# Side-chain replacements in a nanobody designed against BioD

A glutamate stands out among the mostly nonpolar side chains of a helical patch on the ATP-dependent dethiobiotin synthetase BioD from Chitinophaga. This patch, with the loops beside it, was the target site for a series of nanobody mutants.

Target sequence: MNNIFITGIGTGVGKTIASACVAEALGANYWKPVQAGLQDVTDSQTLRALLSDNTRVKEELYRLRMPASPHLAAAREGITLQEDRIVQRAQELQQPDVPLVIEGAGGLMVPLNKKVFTIDLIKALGARTIIVAQNYLGSINHCLLTAMALRQAEIPVIGWIFSGDHHSNEDDIVGWSQYPRIARIPRVRKVTREFVSMQAELLQPALLQYLSGDGH

Starting nanobody sequence: QLQLVESGGGLVQPGGSLRLSCAASGFTFSKHTMAWVRQPHGKGLEYIATIFRSESRTWYSDSVKGRFTISRDNAKNTLYLQMNSLKPEDTAMYYCARLRIGAIFKNSLYKGQGTQVTVSS

Modelled complex:
């Protein structure tokens, strides 16, 4: 399986744009298994506008109306989100030599249901992880807690993507976590396909280097 | 037909310098991100330096940062790598490469035949 999971230190830290840049850099398919909130532009719609090949954007497995925590949005519709259905669908989406970039909802401890958290799903998917971080008051704590959780769960981490400006603590986060920096994606007024193409080119060398590991 | 031809390798003492060149043909050189990758004997590829198309932006791996400088001459369709303060661990086959985004993962890299750099006393 060739799954790359995009997780964040929290909600709203830039996972969707980071997913677009990673998918573009690798020629990967993109999948957001659970979309909560359908009234505004969805993350999949954003990805279709940003990728050079929008056919790489795969349909969500769960499309939930309420813009809330996935387990609450699902419960409102009488649905229990099922980890094994998400894992099965990920297997169906596999293509030879084409990675699947999977975007999570929020951070690692976002529940899918009363028994399953996002970190459990990442492990069940056998995914390698990219952690998206943004600088805000308290964000170092959230970075280090996220890194600790992934390490304790023995989930492989490719590295960090730092979103936005003013990341004065990047070197410390890299040093303390022992995970490398893949990229910094700057804040821009409007995210365009051209912006994503440029960021994909800039991050590709580090991404390819850190994806290069022992093969079997 | 696309071709990348590296030159300028050789034997050099530790602390020495070399300048590698890569002649590119068969594509519009100025529109592509170019890279140097290296392969030590019996080991995998290492991405060491990248230069982006129209903006002269660069990326370097930690292993070479501060010692190597990538440059390009778009009028001559030529990529360069200036290597200073060479160390024995820099011994490798060096490849000129064209990087492509949006391609299938295994097709993101096209490389030439390489030029050998050997750093020893």
């Amino acid at each position: 399986m060739n799954n790359i999971f995009i997780t964040g230190i929290g909600t709203g830290v830039g996972k969707t744009i980071a997913s677009a840049c990673v998918a573009e850099a690798l020629g990967a398919n993109y999948w957001k298994p659970v979309q909560a909130g359908l009234q505004d532009v969805t993350d999949s719609q954003t990805l279709r506008a940003l990728l050079s090949d929008n056919t790489r954007v795969k349909e969500e497995l769960y499309r939930l109306r309420m813009p809330a925590s996935p387990h609450l949005a699902a419960a409102r519709e009488g649905i229990t989100l099922q980890e094994d259905r998400i894992v099965q669908r990920a297997q169906e989406l596999q293509q030879p030599d084409v990675p699947l970039v999977i975007e999570g909802a929020g951070g690692l401890m976002v529940p899918l249901n009363k028994k399953v958290f996002t970190i459990d799903l990442i492990k069940a998917l056998g995914a390698r992880t990219i952690i998206v971080a943004q600088n805000y008051l308290g964000s170092i704590n959230h970075c280090l807690l996220t890194a600790m959780a992934l390490r304790q769960a023995e989930i492989p981490v490719i590295g960090w993507i730092f979103s936005g400006d003013h990341h004065s603590n990047e070197d410390d986060i890299v040093g303390w976590s022992q995970y490398p920096r893949i990229a910094r994606i700057p804040r821009v007024r409007k995210v365009t396909r051209e912006f994503v193409s440029m960021q994909a080119e800039l991050l590709q060398p580090a991404l390819l280097q850190y994806l290069s590991g022992d093969g079997h | 037909q696309l071709q990348l031809v590296e030159s300028g390798g050789g034997l050099v003492q530790p602390g020495g310098s070399l300048r590698l060149s890569c002649a590119a043909s068969g594509f519009t050189f100025s529109k592509h991100t170019m890279a140097w990758v290296r392969q030590p004997h019996g080991k995998g590829l290492e991405y060491i330096a990248t230069i982006f198309r129209s903006e002269s932006r660069t990326w370097y791996s930690d292993s070479v940062k501060g010692r190597f400088t990538i440059s390009r001459d778009n009028a001559k369709n030529t990529l360069y790598l200036q290597m200073n303060s060479l160390k024995p661990e820099d011994t490798a086959m060096y490849y000129c490469a064209r990087l492509r985004i949006g391609a299938i993962f295994k097709n993101s890299l096209y490389k030439g035949q390489g030029t050998q750099v050997t750093v020893s006393s």

All structures and outcomes came from computational prediction, and none was measured in an experiment. Residues are numbered sequentially along each chain, without an antibody numbering scheme.

In the starting model, the nanobody's second complementarity-determining region (CDR2) faced that glutamate, target E201, and its neighbour L202. The flanking strands lay against target P205 to Q209, while CDR3 reached toward target E24 to G27 and the loop containing D97. Each mutant was made from the running best, initially the starting design, and compared with it.

(1) F52L greatly reduced predicted binding. The CDR2 phenylalanine had rested against target E201 and L202, but with leucine the nanobody could not be placed reliably. Leucine is also hydrophobic, so the size and shape of the ring probably mattered. F52 was retained.

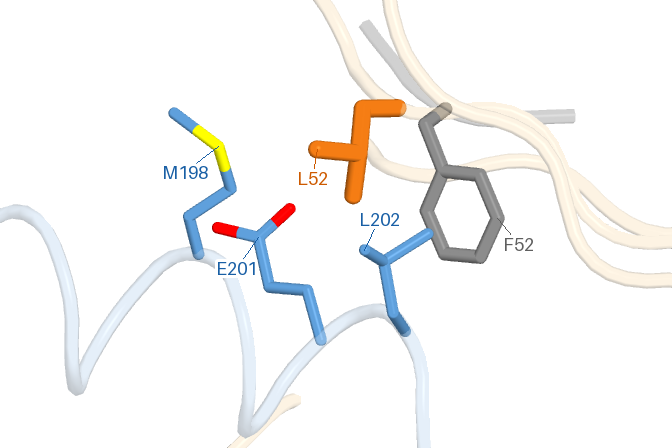
F52L is shown beside target M198, E201 and L202, with the old side chain in gray, the new one in orange and target residues in blue. The close-ups each come from a single predicted structure, whose polar contacts are dashed; the text follows the consensus of the predictions, so the two can differ.

(2) With T33I, predicted affinity was much lower. This CDR1 threonine had only grazed target E201, and the mutant gave no dependable model of the complex. A bulkier, nonpolar side chain may have crowded its surroundings, although so slight a contact did not establish a cause. Threonine stayed.

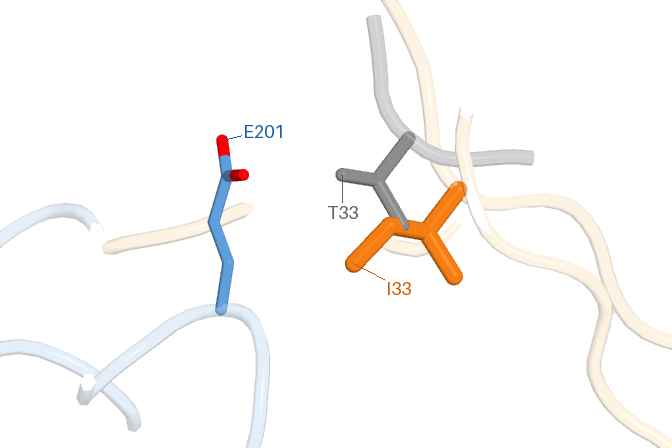
T33I is shown with target E201.

(3) S54H improved predicted binding and became the running best. Serine at this CDR2 position had made no consistent contact, whereas histidine reached target M198. Covering the methionine with a ring plausibly helped, but CDR3 contacts changed too. Binder G102 gained a main-chain hydrogen bond with target A25, binder A103 lost one with target G27, and binder I101 and K106 ceased to pack against target S197 and D97, respectively.

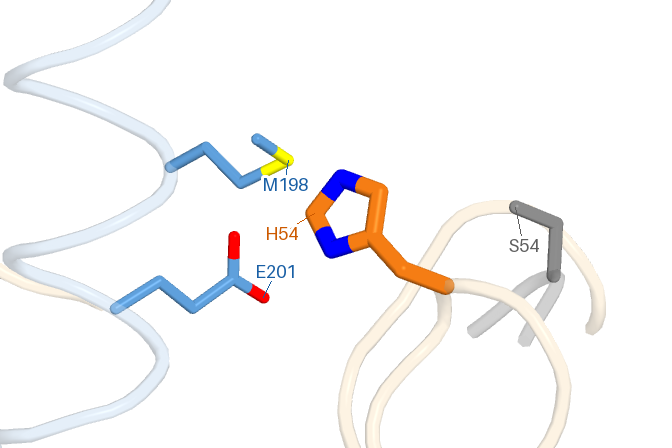
S54H is shown near target M198 and E201, with the old binder superimposed on the new pose.

(4) Computed binding went up with F105L, which was carried forward. The CDR3 phenylalanine had leaned on target L208; leucine instead met P99 in a target loop. Binder I101 picked up target S197 and Q204, and the backbone of binder L45 formed a hydrogen bond to target S212, while the bond between binder G102 and target A25 disappeared. The smaller hydrophobic residue may have let CDR3 settle more favorably.

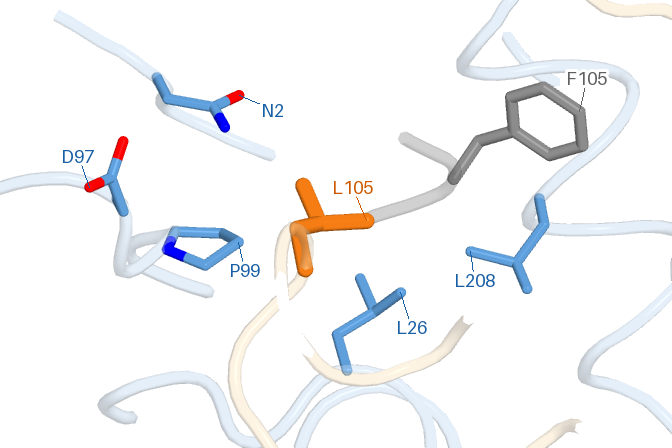
F105L is shown among target N2, L26, D97, P99 and L208, with the old binder laid over the new pose.

(5) H32N was expected to enhance affinity and joined the running best. Neither histidine nor asparagine at this CDR1 position touched the target consistently, so the contacts did not explain the gain.

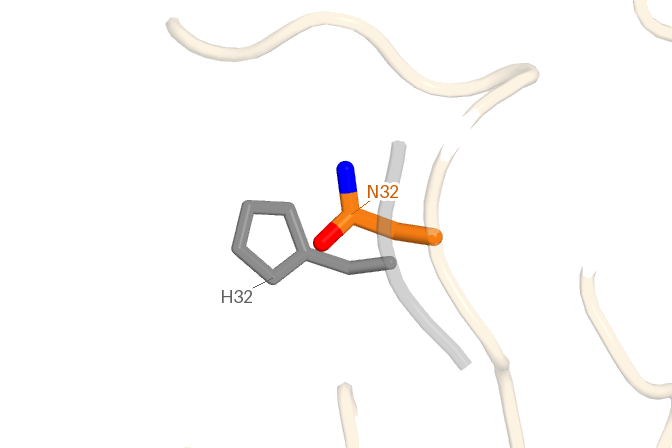
H32N is shown with no target residue close enough to draw.

(6) W59P made the nanobody far less likely to bind, by the model, and was discarded. Tryptophan, on the strand following CDR2, had covered target P205, A206 and Q209. Proline kept none of these contacts, and binder R57 also came away from target L202. The loss of a broad nonpolar surface was a likely cause, perhaps compounded by proline's tendency to disrupt strands.

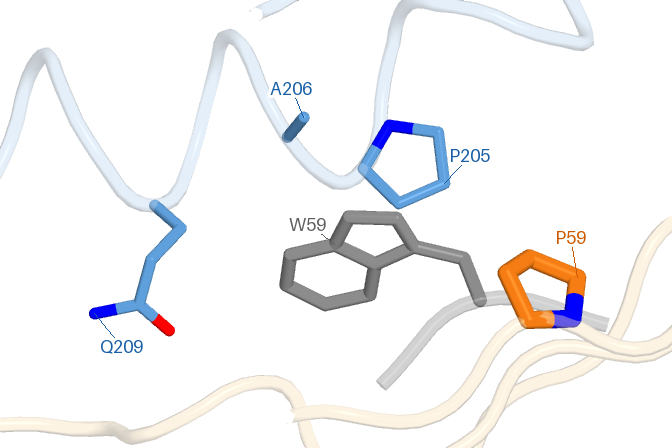
W59P is shown against target P205, A206 and Q209.

(7) Predicted affinity fell steeply with R100T. The CDR3 arginine had formed a hydrogen bond to target Q204 through its backbone, and the mutant had no trustworthy placement on the target. Because threonine offers the same backbone groups, that bond alone did not account for the result. Arginine, which was kept, may have supported the shape of the loop.

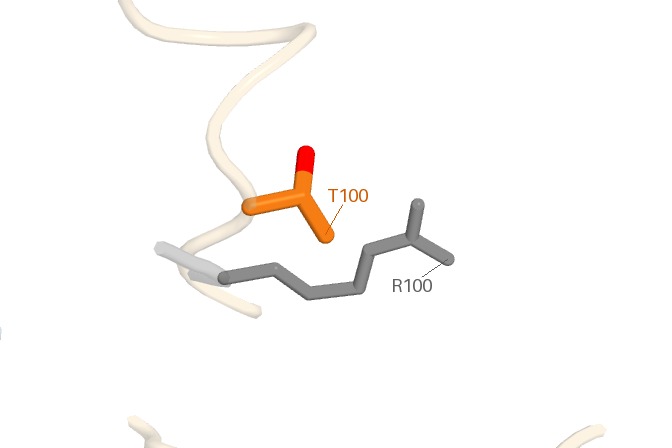
R100T is shown without target residues, none being within drawing distance.

(8) K31E left predicted binding essentially unchanged and was not adopted. Neither side chain made a lasting contact from this CDR1 position, which probably explained why even a reversal of charge was tolerated.

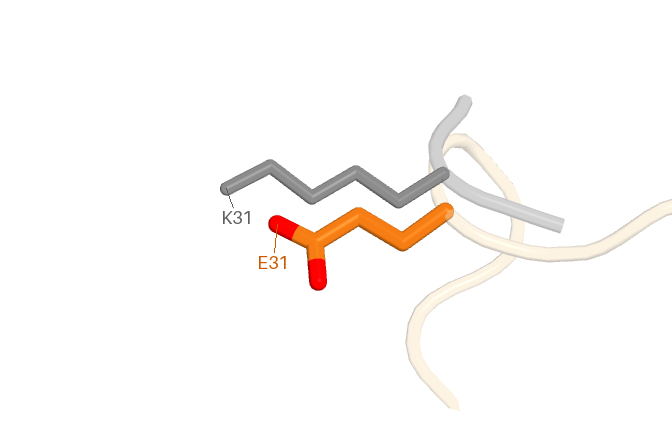
K31E is shown with no target residue near enough to appear.

(9) The double mutant S56G/I104G had higher predicted affinity, and both replacements were carried forward. Binder position 56, in CDR2, lacked a stable target contact before and after. In CDR3, I104 had brushed target L26, G27, R56, D97 and V98, whereas glycine skimmed only L26 and G27. Binder I101 gained packing against target E24, and binder K106 lost its salt bridge to target D97. Glycine's small size and backbone freedom may have eased the fit of either loop, but the effects of the two replacements could not be separated.

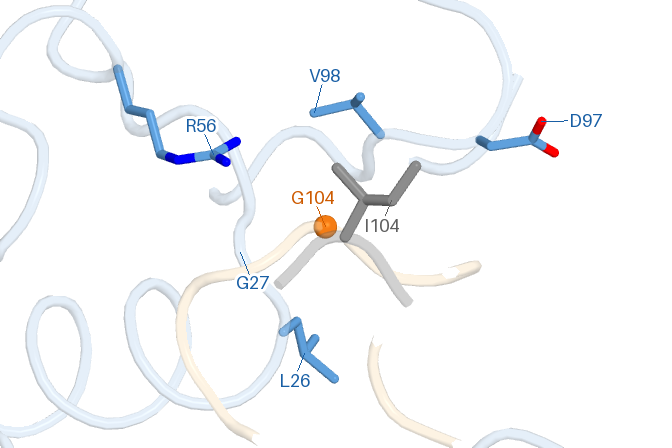
I104G is shown with target L26, G27, R56, D97 and V98.

(10) F52V sent computed binding sharply down and was set aside. In the running best, F52 lay across target E201, L202 and P205, but valine reached only L202. A hydrogen bond that binder H54 had by then formed to target E201 was also lost. The short, branched side chain appeared unable to span the helical surface.

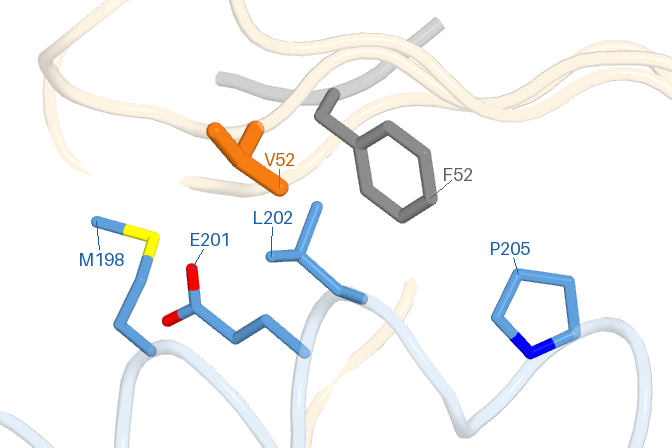
F52V is shown beside target M198, E201, L202 and P205.

(11) With F52Y, predicted affinity stayed about the same. Tyrosine preserved the packing against target E201, L202 and P205 and added a hydrogen bond to the backbone of L202. The shared six-membered ring seemed to supply the useful contact, while the new bond may only have repaid the cost of removing water from the hydroxyl. The running best kept phenylalanine.

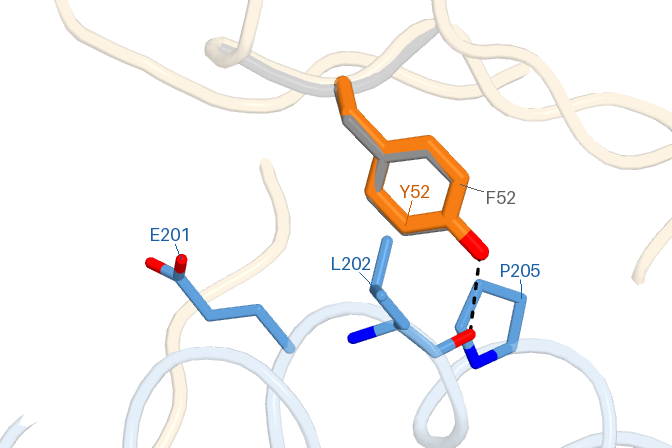
F52Y is shown against target E201, L202 and P205.

(12) F52R strongly reduced predicted binding and was not retained. Arginine kept the contact with target L202 but lost those with E201 and P205, and formed no salt bridge to the glutamate. Binder R57 left target L202, although binder L105 gained a main-chain hydrogen bond with target D97. A flexible, charged side chain was apparently a poor substitute for the ring, even beside an opposite charge.

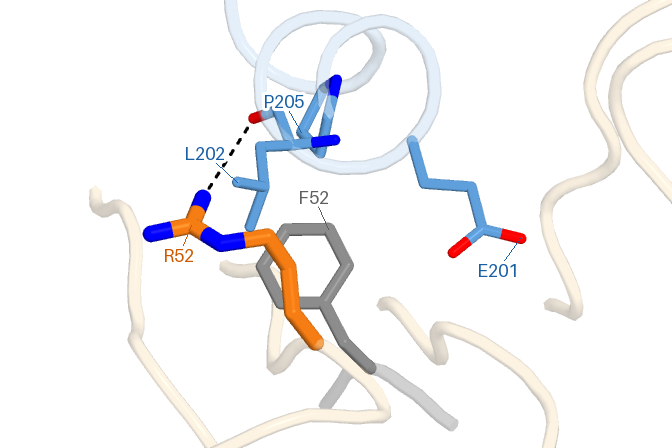
F52R is shown with target E201, L202 and P205.

(13) Predicted affinity was much lower for F52W, so phenylalanine again remained. Tryptophan still covered target E201, L202 and P205 and added a hydrogen bond to the E201 backbone, while binder L105 bonded to the main chain of target D97. However, binder H54 lost both its packing against target M198 and its hydrogen bond to E201. The larger ring system may have kept its own contacts at its neighbour's expense.

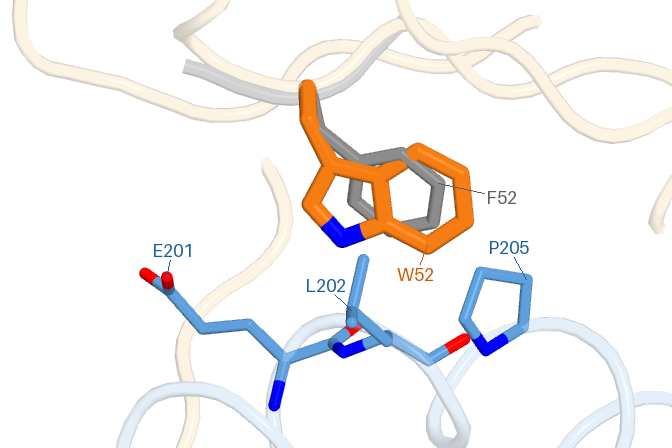
F52W is shown alongside target E201, L202 and P205.

(14) R53D was expected to reduce affinity and was dropped. The CDR2 arginine had formed a salt bridge with target E201, and aspartate put a negative charge near that same carboxylate. Exchanging attraction for repulsion was the simplest explanation.

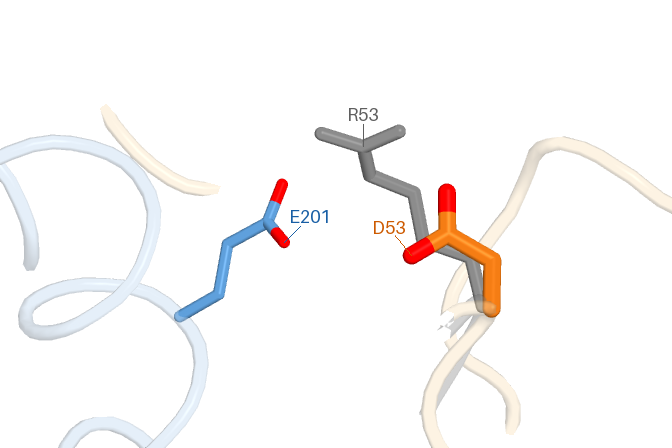
R53D is shown next to target E201.

(15) Computed binding went far down with F52M, leaving the running best as it was. Methionine touched target E201 and L202 but missed P205. Binder H54 lost its hydrogen bond to target E201 and binder R57 its contact with target L202, although binder L105 gained a main-chain bond with target D97. The result again suggested that hydrophobicity could not replace the shape of the ring.

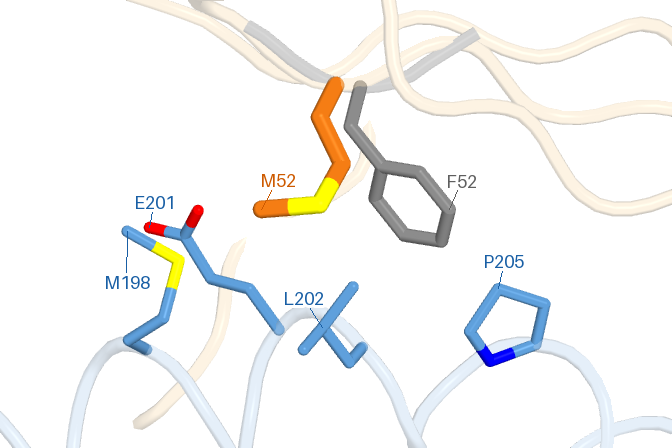
F52M is shown among target M198, E201, L202 and P205.

(16) H54Y made no appreciable difference to predicted binding, and histidine was retained. Like histidine, tyrosine rested on target M198 and formed a hydrogen bond to E201; it also packed against that glutamate. Either polar ring seemed able to fill this role in CDR2.

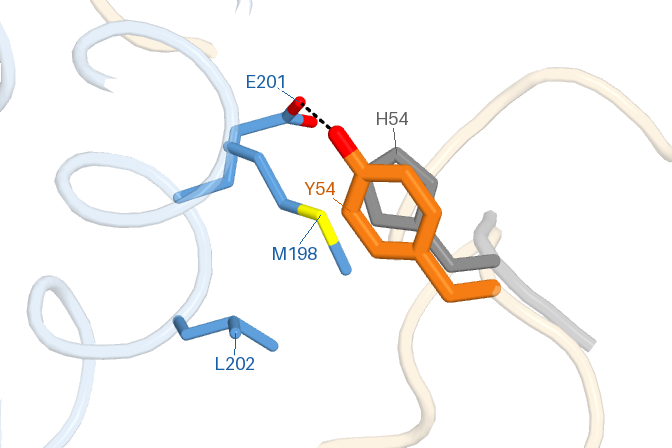
H54Y is shown near target M198, E201 and L202.

The best design overall was mutant 9, which carried H32N/S54H/S56G/I104G/F105L. Its predicted binding was greatly improved over the start, and its interface was modelled with confidence.

Final nanobody sequence: QLQLVESGGGLVQPGGSLRLSCAASGFTFSKNTMAWVRQPHGKGLEYIATIFRHEGRTWYSDSVKGRFTISRDNAKNTLYLQMNSLKPEDTAMYYCARLRIGAGLKNSLYKGQGTQVTVSS

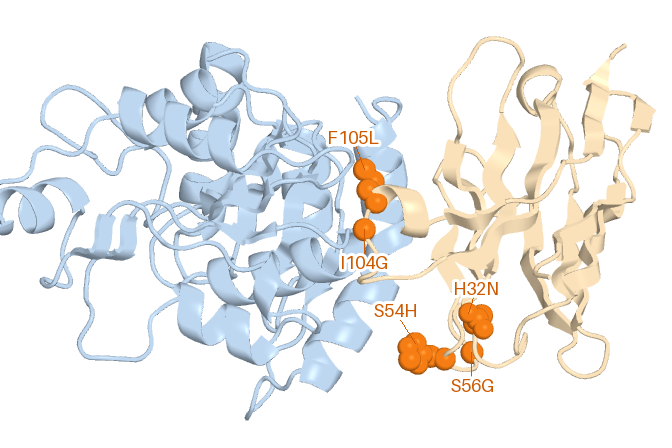
The whole final complex is shown with the target in pale blue, the binder in pale orange and the side chains that differ from the start as orange spheres.

Against this target, the predictions favored a binder that fitted closely around E201 and the adjoining helical surface. At binder position 52 they favored a six-membered aromatic ring, phenylalanine or tyrosine, spanning target E201, L202 and P205. Binder position 53 was better with a positive charge facing the glutamate, and position 54 with a polar ring that could also cover target M198. Binder W59 extended the interface over target P205, A206 and Q209. Binder Y47, T50 and R57 added contacts along the same stretch, although they were never varied.

In CDR3, the predictions favored arginine at 100 and leucine at 105, the latter meeting target P99 and the backbone of L26, while the unvaried binder I101 bridged the target helices bearing A25 and A200. They also favored asparagine at binder position 32 and, as a pair, glycines at 56 and 104, for less evident reasons. The replacements to avoid, by the model, were aliphatic, charged or oversized side chains at binder position 52, a negative charge at 53, isoleucine at 33, proline at 59 and threonine at 100.